The binder, a nanobody, covers a mostly helical surface on a HEAT repeat domain-containing protein from Cupriavidus, where nonpolar side chains lie beside charged ones. All structures and binding outcomes here are computational estimates, and none has been measured.

Target: MTMKYQDIMEIPKSQVDLALGSNLPETVANACLSIAHFEKDWKWVLERLCGVANDVSQLSSLRNLAVTCIGHVVRTNPTANTDIMRHILEQFANDPKISGAASDALDDLKIFGGRIDADNG

Starting design: QVQLQESGGGLVQAGGSLRLSCAASGRTASNLNVGWFRQAPGKEREFVTAIGYLFGTTNYADSVKGRFTISRDNAKNTAYLQMNSLKPEDTAVYYCAGSGTTPRLSPEIAKYWGQGTQVTVSS

Here is the predicted structure of the unmutated complex.
């Protein structure tokens, strides 16, 4: 028996939006991880991760996971390192429930060099 | 918590135009993906259009492409639906709907709903 060391269960793109609206925390968490790691359209991904992070009615652990996933997507997709993403992460850093994850993501933006995409906004 | 309130419905002649507004209020209203659904008598509620808060990405049902335009004014937390070249089959109650978690709206995914505004297009 050969085991792979990836704990992320990829879900089909067509199922993601329903999963993100689930009442089951593990379903939401897996959807965040799945899109951050397997989906190539980073705008599509960031729209959804930001949606989870912005949902103040959501568990703080899931909101923090979403922000951590945003950091991953921006780190692995340099064109996503935009003024729009910096501003949203700064808003998240002002929310005590998610500020740690947001500060980590902002540090990633600084480390990997800012690209200002004038056409993105 | 977010509350949505539609306005701008009414009676209009075929070929005419109407603009609906959806005002969002609440702490995260500026970060809300907003869209419109409609329901004609005896029919299921159907998706019309949506706009995402982050990148302003728009989606339209095929039946309204080219005639309807969604936009938003983030300063007012308000989304607008401009409806041109209206047809009698556009007659429906139009509902504003929103989701904080995903820009893809469906009746199952939308968390916030307005009360609806009637649009009637006469022949």
């Amino acid at each position: 028996m050969t085991m792979k060391y990836q704990d992320i269960m990829e879900i089909p793109k067509s199922q993601v939006d329903l999963a993100l609206g689930s009442n089951l925390p593990e379903t939401v968490a897996n959807a965040c991880l799945s899109i951050a790691h397997f989906e190539k359209d980073w705008k599509w991904v960031l729209e959804r991760l930001c949606g989870v992070a912005n949902d103040v009615s959501q568990l703080s652990s899931l909101r923090n996971l979403a922000v951590t996933c945003i950091g991953h997507v921006v780190r692995t997709n340099p064109t996503a390192n935009t003024d729009i993403m910096r501003h949203i992460l700064e808003q998240f850093a002002n929310d005590p429930k998610i500020s740690g994850a947001a500060s980590d993501a902002l540090d990633d933006l600084k480390i990997f060099g800012g690209r200002i995409d004038a056409d993105n906004g | 918590q977010v509350q949505l309130q539609e306005s701008g419905g009414g009676l209009v002649q075929a070929g005419g135009s109407l603009r609906l507004s959806c005002a969002a209020s609440g702490r995260t209203a500026s970060n809300l993906n907003v869209g419109w659904f409609r329901q004609a008598p005896g029919k299921e509620r159907e998706f019309v259009t949506a706009i995402g808060y982050l990148f302003g990405t728009t989606n339209y049902a095929d039946s309204v492409k080219g005639r309807f335009t969604i936009s938003r004014d983030n300063a007012k937390n308000t989304a607008y639906l401009q409806m041109n070249s209206l047809k009698p089959e556009d007659t429906a109650v139009y509902y504003c709907a929103g989701s904080g978690t995903t820009p893809r709206l469906s009746p199952e995914i939308a968390k916030y709903w307005g009360q609806g505004t009637q649009v009637t297009v006469s022949s």

Numbering is sequential along each chain, with no antibody scheme. Swaps are always in the binder, and each candidate is built on and compared with the best design so far.

## Candidate 1

Binder Asn31 and Tyr53 hydrogen-bond to target Asn54, Leu54 rests on target Leu46, Glu47, Cys50 and Ile84, and Gly100 grazes the surface. What does N31E/Y53F/L54D/G100L do?

Result: Predicted affinity falls sharply, and no reliable pose emerges. A carboxylate among nonpolar residues and beside target Glu47 may be costly, but no swap is isolated.

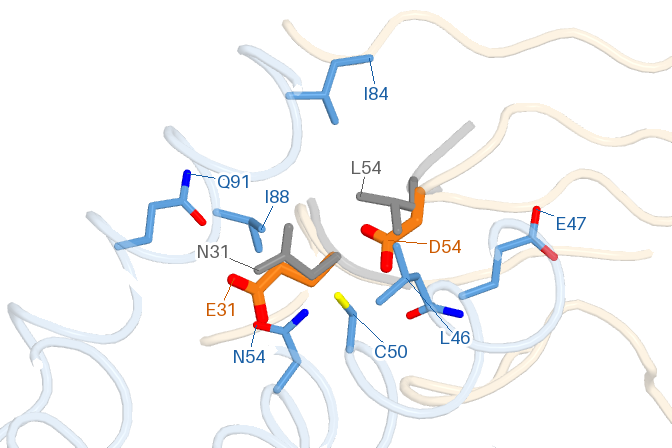
L54D and N31E overlaid on the earlier pose near target Leu46, Glu47, Cys50 and Asn54, with old side chains gray, new ones orange and target residues blue. In every panel, a dashed line is a polar contact in that particular model; only those that persist from model to model count as bonds in the text.

## Candidate 2

Binder Arg104 only brushes target Asp17 and Arg48. How does R104D fare?

Result: It is a far better predicted binder and becomes the best design so far. Asp104 forms a salt bridge with target Arg48 and a hydrogen bond to Trp44. Turning a like charge near Arg48 into an opposite one probably outweighs the repulsion from target Asp17.

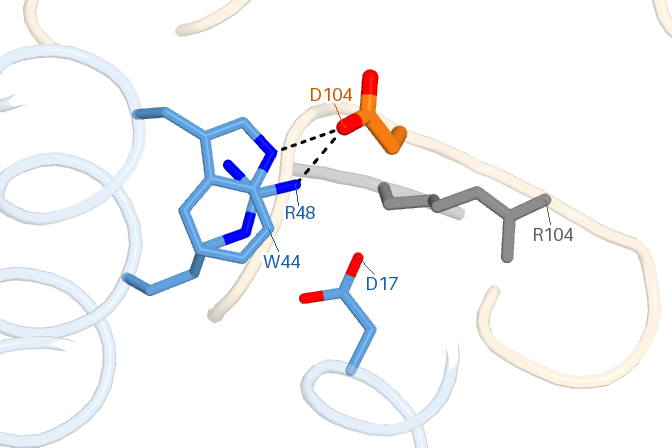
R104D with target Asp17, Trp44 and Arg48.

## Candidate 3

Binder Ser99 has no lasting contact with the target. Does S99V matter?

Result: The swap is predicted to be strongly deleterious. Val99 makes no lasting contact either, while binder Asp104 loses its bond to target Trp44. The contacts explain little; a branched side chain may reshape the CDR3 loop.

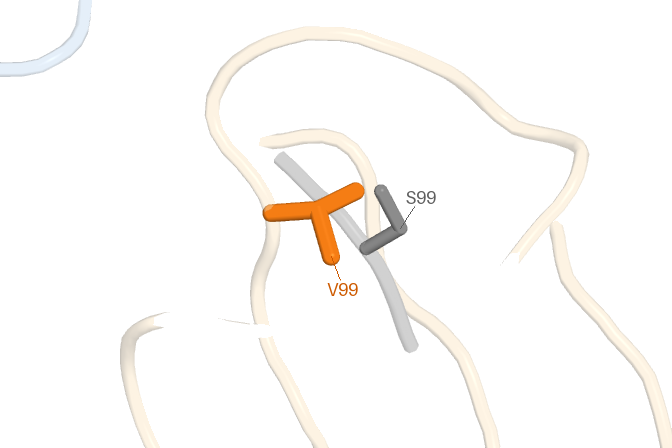
S99V, with no target residue close enough to draw.

## Candidate 4

Binder Pro103 lies against target Glu47, and Ile109 against Asp17 and Leu18. What follows from P103E/I109V?

Result: This is a much poorer predicted binder, with no dependable pose. Glu103 could repel target Glu47 and loosen the loop, though the swaps are not separated here.

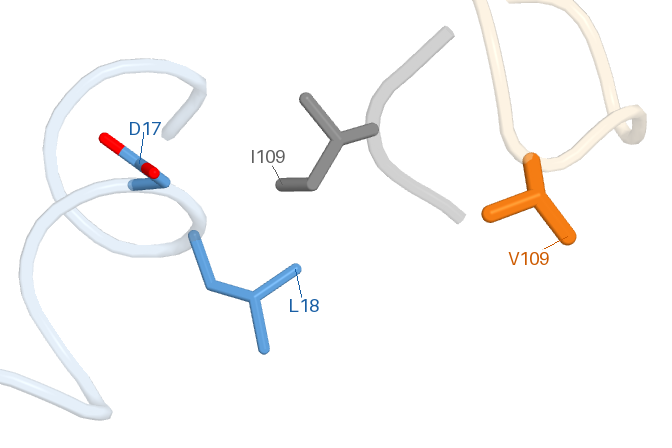
I109V overlaid on the earlier pose beside target Asp17 and Leu18.

## Candidate 5

Binder Tyr53 hydrogen-bonds to target Asn54, and Asp104 engages Trp44 and Arg48. What is the effect of Y53W/D104R?

Result: Predicted affinity falls. Trp53 lies against target Cys50, Asn54 and Ile88, and Arg104 against Asp17, but the Arg48 salt bridge is gone. Given candidate 2, that is the likely cost, and the tryptophan's own effect stays unclear.

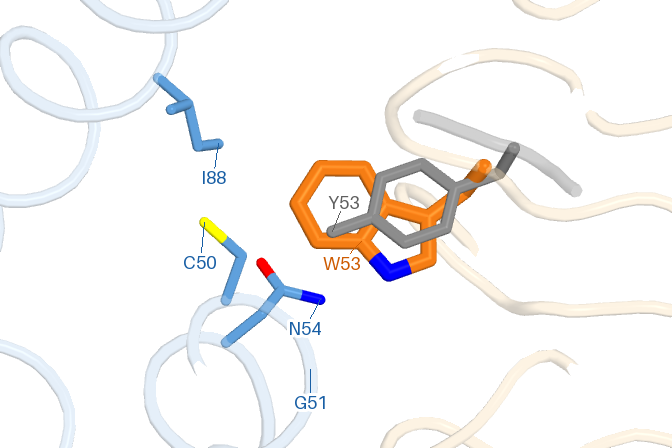
Y53W with target Cys50, Gly51, Asn54 and Ile88.

## Candidate 6

Binder Leu54 and Phe55 cover the target patch around Leu46, Cys50 and Ile84, Thr101 skims Gly51, and Asp104 pairs with Arg48. How does L54I/F55L/T101I/D104G compare?

Result: The set is predicted to be highly deleterious, and no trustworthy pose is found. Losing the aromatic ring and the acid could both hurt, but blame cannot be assigned.

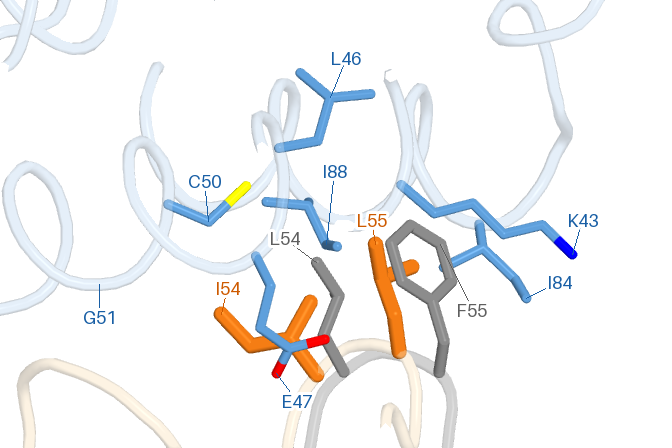
F55L and L54I near target Lys43, Leu46, Glu47, Cys50, Ile84 and Ile88.

## Candidate 7

Binder Phe55 nestles among target Trp42, Lys43, Leu46, Glu47, Ile84 and Met85. What does the added hydroxyl of F55Y do?

Result: The candidate is a poorer predicted binder. Tyr55 loses touch with target Leu46 and Met85, suggesting that the polar tip keeps the ring from settling into this largely nonpolar site.

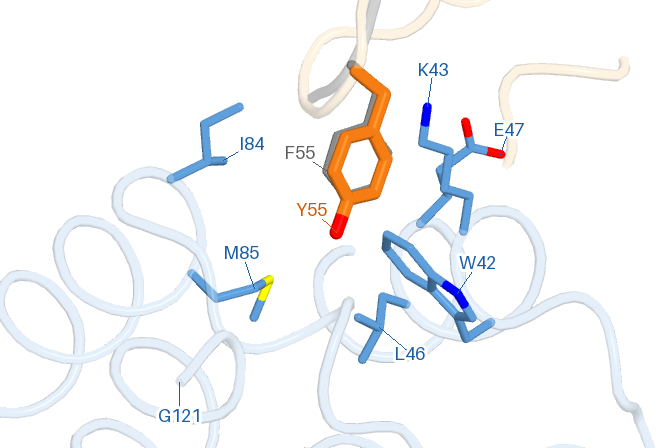
F55Y with target Trp42, Lys43, Leu46, Glu47, Ile84 and Met85.

## Candidate 8

Binder Leu54 touches target Glu47, Cys50 and Ile88. What happens with the similarly sized but polar L54N?

Result: Predicted affinity drops steeply. The new asparagine keeps target Cys50 and hydrogen-bonds to the target's Asn54, but leaves Glu47 and Ile88, while binder Tyr53 loses its own bond to that Asn54. The new bond apparently cannot replace leucine's nonpolar packing.

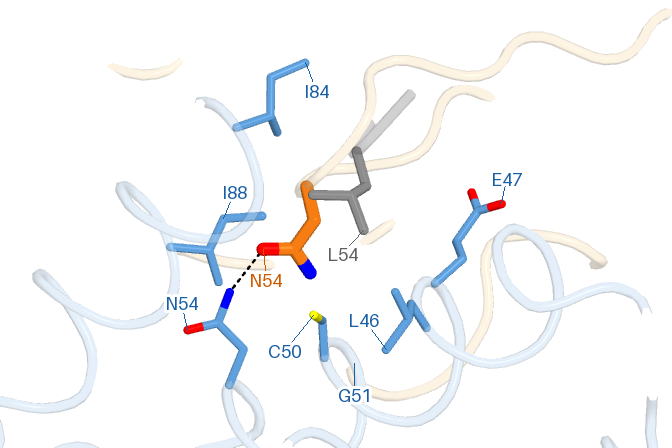
L54N with target Glu47, Cys50, Asn54 and Ile88.

## Candidate 9

Binder Pro103 sits against target Glu47. How does P103M turn out?

Result: On its own, the swap is predicted to be severely deleterious, leaving no credible pose. Both methionine and glutamate go with large losses here, so proline's compact, rigid ring probably matters more than charge.

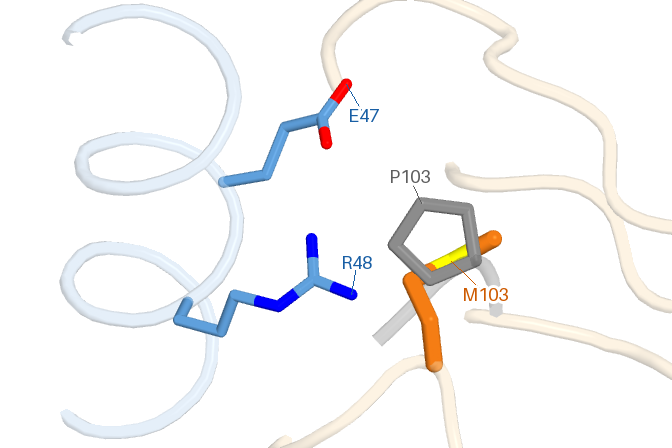
P103M near target Glu47 and Arg48.

## Candidate 10

Binder Gly100 barely reaches target Gly51, and Ile109 contacts Asp17 and Leu18. What comes of G100H/I109V?

Result: Predicted affinity rises, making this the best design so far. His100 reaches target Asp55, Val109 keeps Asp17, and binder Thr101 now meets target Leu20 and Val52. Broader CDR3 packing may explain the gain, though neither swap is isolated. The bond from binder Asp104 to target Trp44 disappears, so it seems dispensable.

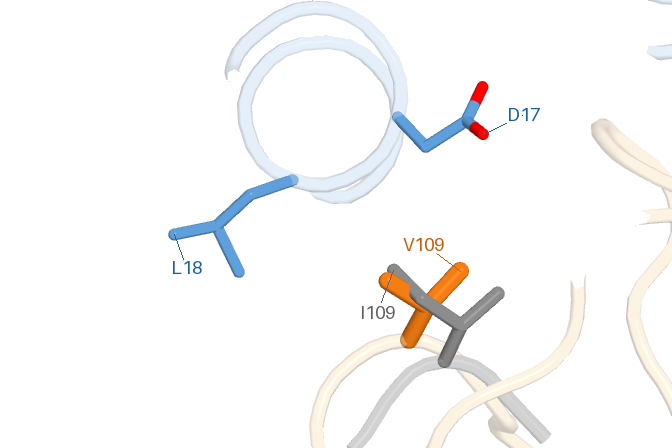
I109V with target Asp17 and Leu18.

## Candidate 11

Binder Thr28 touches target Val56, Asn31 touches Asn54, and Thr101 touches Leu20 and Val52, while binder Val34 has no regular partner. What does T28G/N31T/V34I/T101V bring?

Result: It is a better predicted binder and takes over as the best design so far. Thr31 stays on target Asn54 and Val101 on Leu20, while Gly28 and Ile34 make no lasting contact. Valine may suit the nonpolar Leu20, but the contacts do not clearly explain the shared gain.

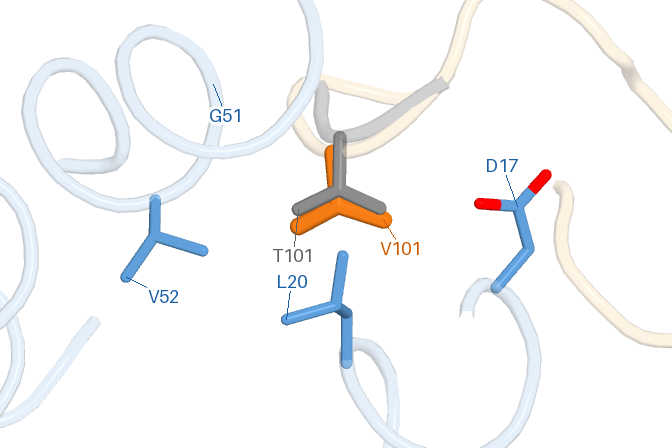
T101V with target Asp17, Leu20, Gly51 and Val52.

## Candidate 12

Binder Tyr53 now only grazes target Asn54, while Thr102 hydrogen-bonds to Asp17 and Arg48. What is the outcome of Y53L/T102P?

Result: Predicted affinity falls a long way. Leu53 remains peripheral. Pro102 leans on target Glu47 and Arg48 without threonine's hydrogen bonds, and binder Asp104 loses its salt bridge. Disruption of this polar network is the likelier cause, although the swaps come together.

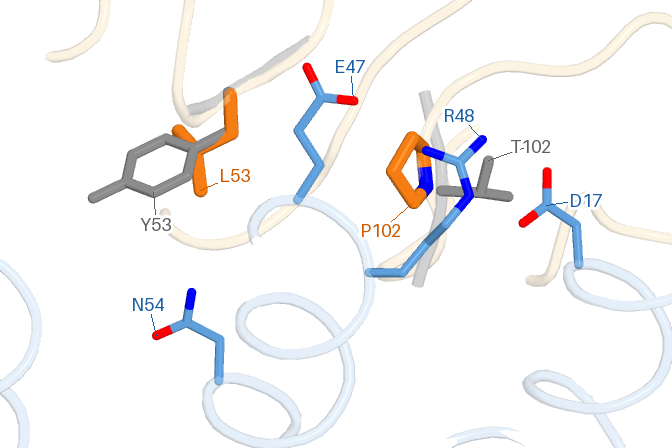
T102P and Y53L with target Asp17, Glu47, Arg48 and Asn54.

## Candidate 13

Binder Thr31 contacts target Asn54, and Phe55 fills the site lined by Trp42, Lys43, Leu46, Glu47 and Ile84. How does T31H/F55K fare?

Result: The pair makes a far poorer predicted binder, without a convincing pose. Lysine would bring charge into a largely nonpolar site beside target Lys43, though His31 may also contribute.

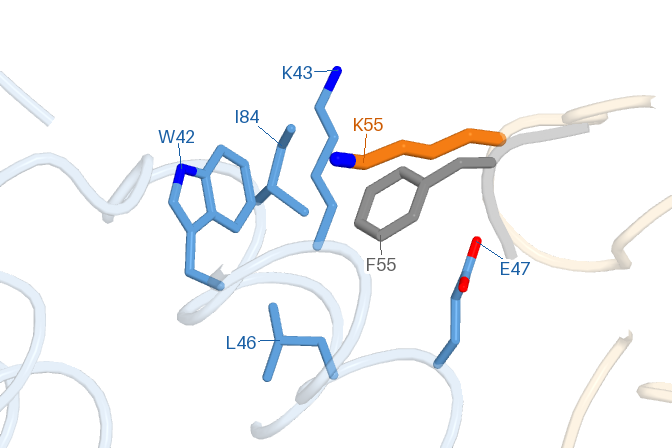
F55K overlaid on the earlier pose near target Trp42, Lys43, Leu46, Glu47 and Ile84.

## Candidate 14

Binder Arg27 brushes target Val56, and Leu54 rests on Leu46, Glu47, Cys50 and Ile88. What does R27W/L54M change?

Result: The swaps are predicted to be deleterious. Trp27 settles on target Val56, but Met54 loses Glu47 and binder Phe55 slips off target Leu46. Flexible methionine may fit less snugly than leucine, though it is not tested alone.

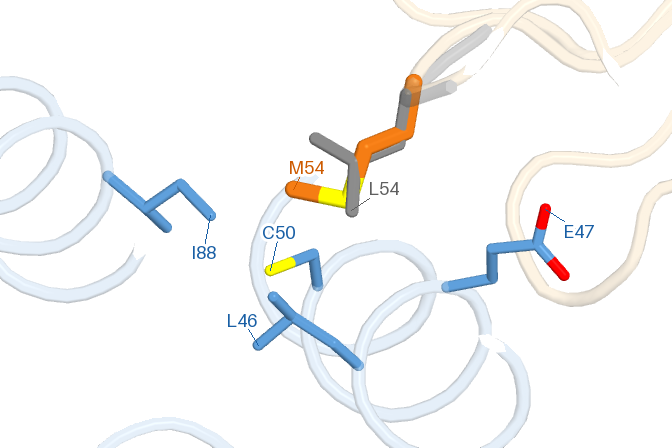
L54M with target Leu46, Glu47, Cys50 and Ile88.

## Candidate 15

Binder Phe55 occupies its site beside target Trp42 and Leu46, and Lys111 hydrogen-bonds to Ser57. What follows from F55Y/K111Y?

Result: Predicted affinity falls markedly. Tyr55 loses target Trp42 and Leu46, Tyr111 finds no stable partner, and binder Thr57 loses its bond to target Glu47. The drop exceeds that of F55Y alone, hinting that Lys111 helps, although the parent designs differ.

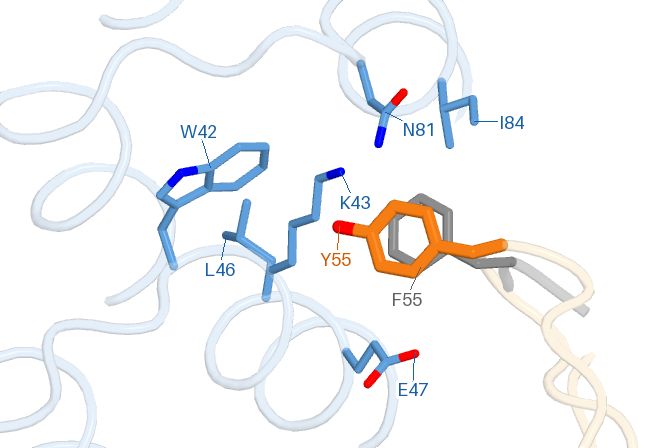
F55Y with target Trp42, Lys43, Leu46, Glu47 and Ile84.

## What this target wants

Candidate 11 is the best overall, a far better predicted binder than the start, with a confidently modelled interface. It carries T28G/N31T/V34I/G100H/T101V/R104D/I109V.

Final design: QVQLQESGGGLVQAGGSLRLSCAASGRGASTLNIGWFRQAPGKEREFVTAIGYLFGTTNYADSVKGRFTISRDNAKNTAYLQMNSLKPEDTAVYYCAGSHVTPDLSPEVAKYWGQGTQVTVSS

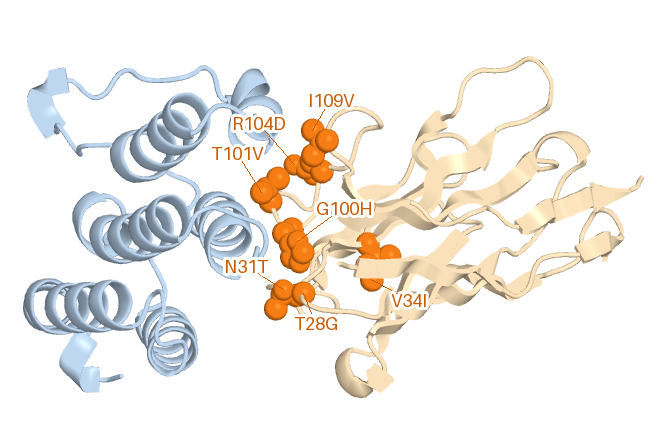
The final complex, with the target pale blue, the binder pale orange and side chains that differ from the start as orange spheres.

In CDR2, the predictions favor nonpolar Leu54 and Phe55 over the target patch of Trp42, Leu46, Cys50, Ile84 and Ile88, with binder Thr57 hydrogen-bonding to target Glu47.

In CDR3, they favor an acid at binder position 104 facing target Arg48, the clearest single gain. Beside it they favor rigid Pro103 against target Glu47 and, less certainly, Thr102 bonding to Asp17 and Arg48. Binder His100, Val101, Val109 and the Gly28, Thr31 and Ile34 swaps are supported only in combination.

The predictions argue against polar or charged side chains at binder positions 54 and 55, arginine at 104, replacing Pro103, and valine at 99, even though that position makes no lasting contact with the target.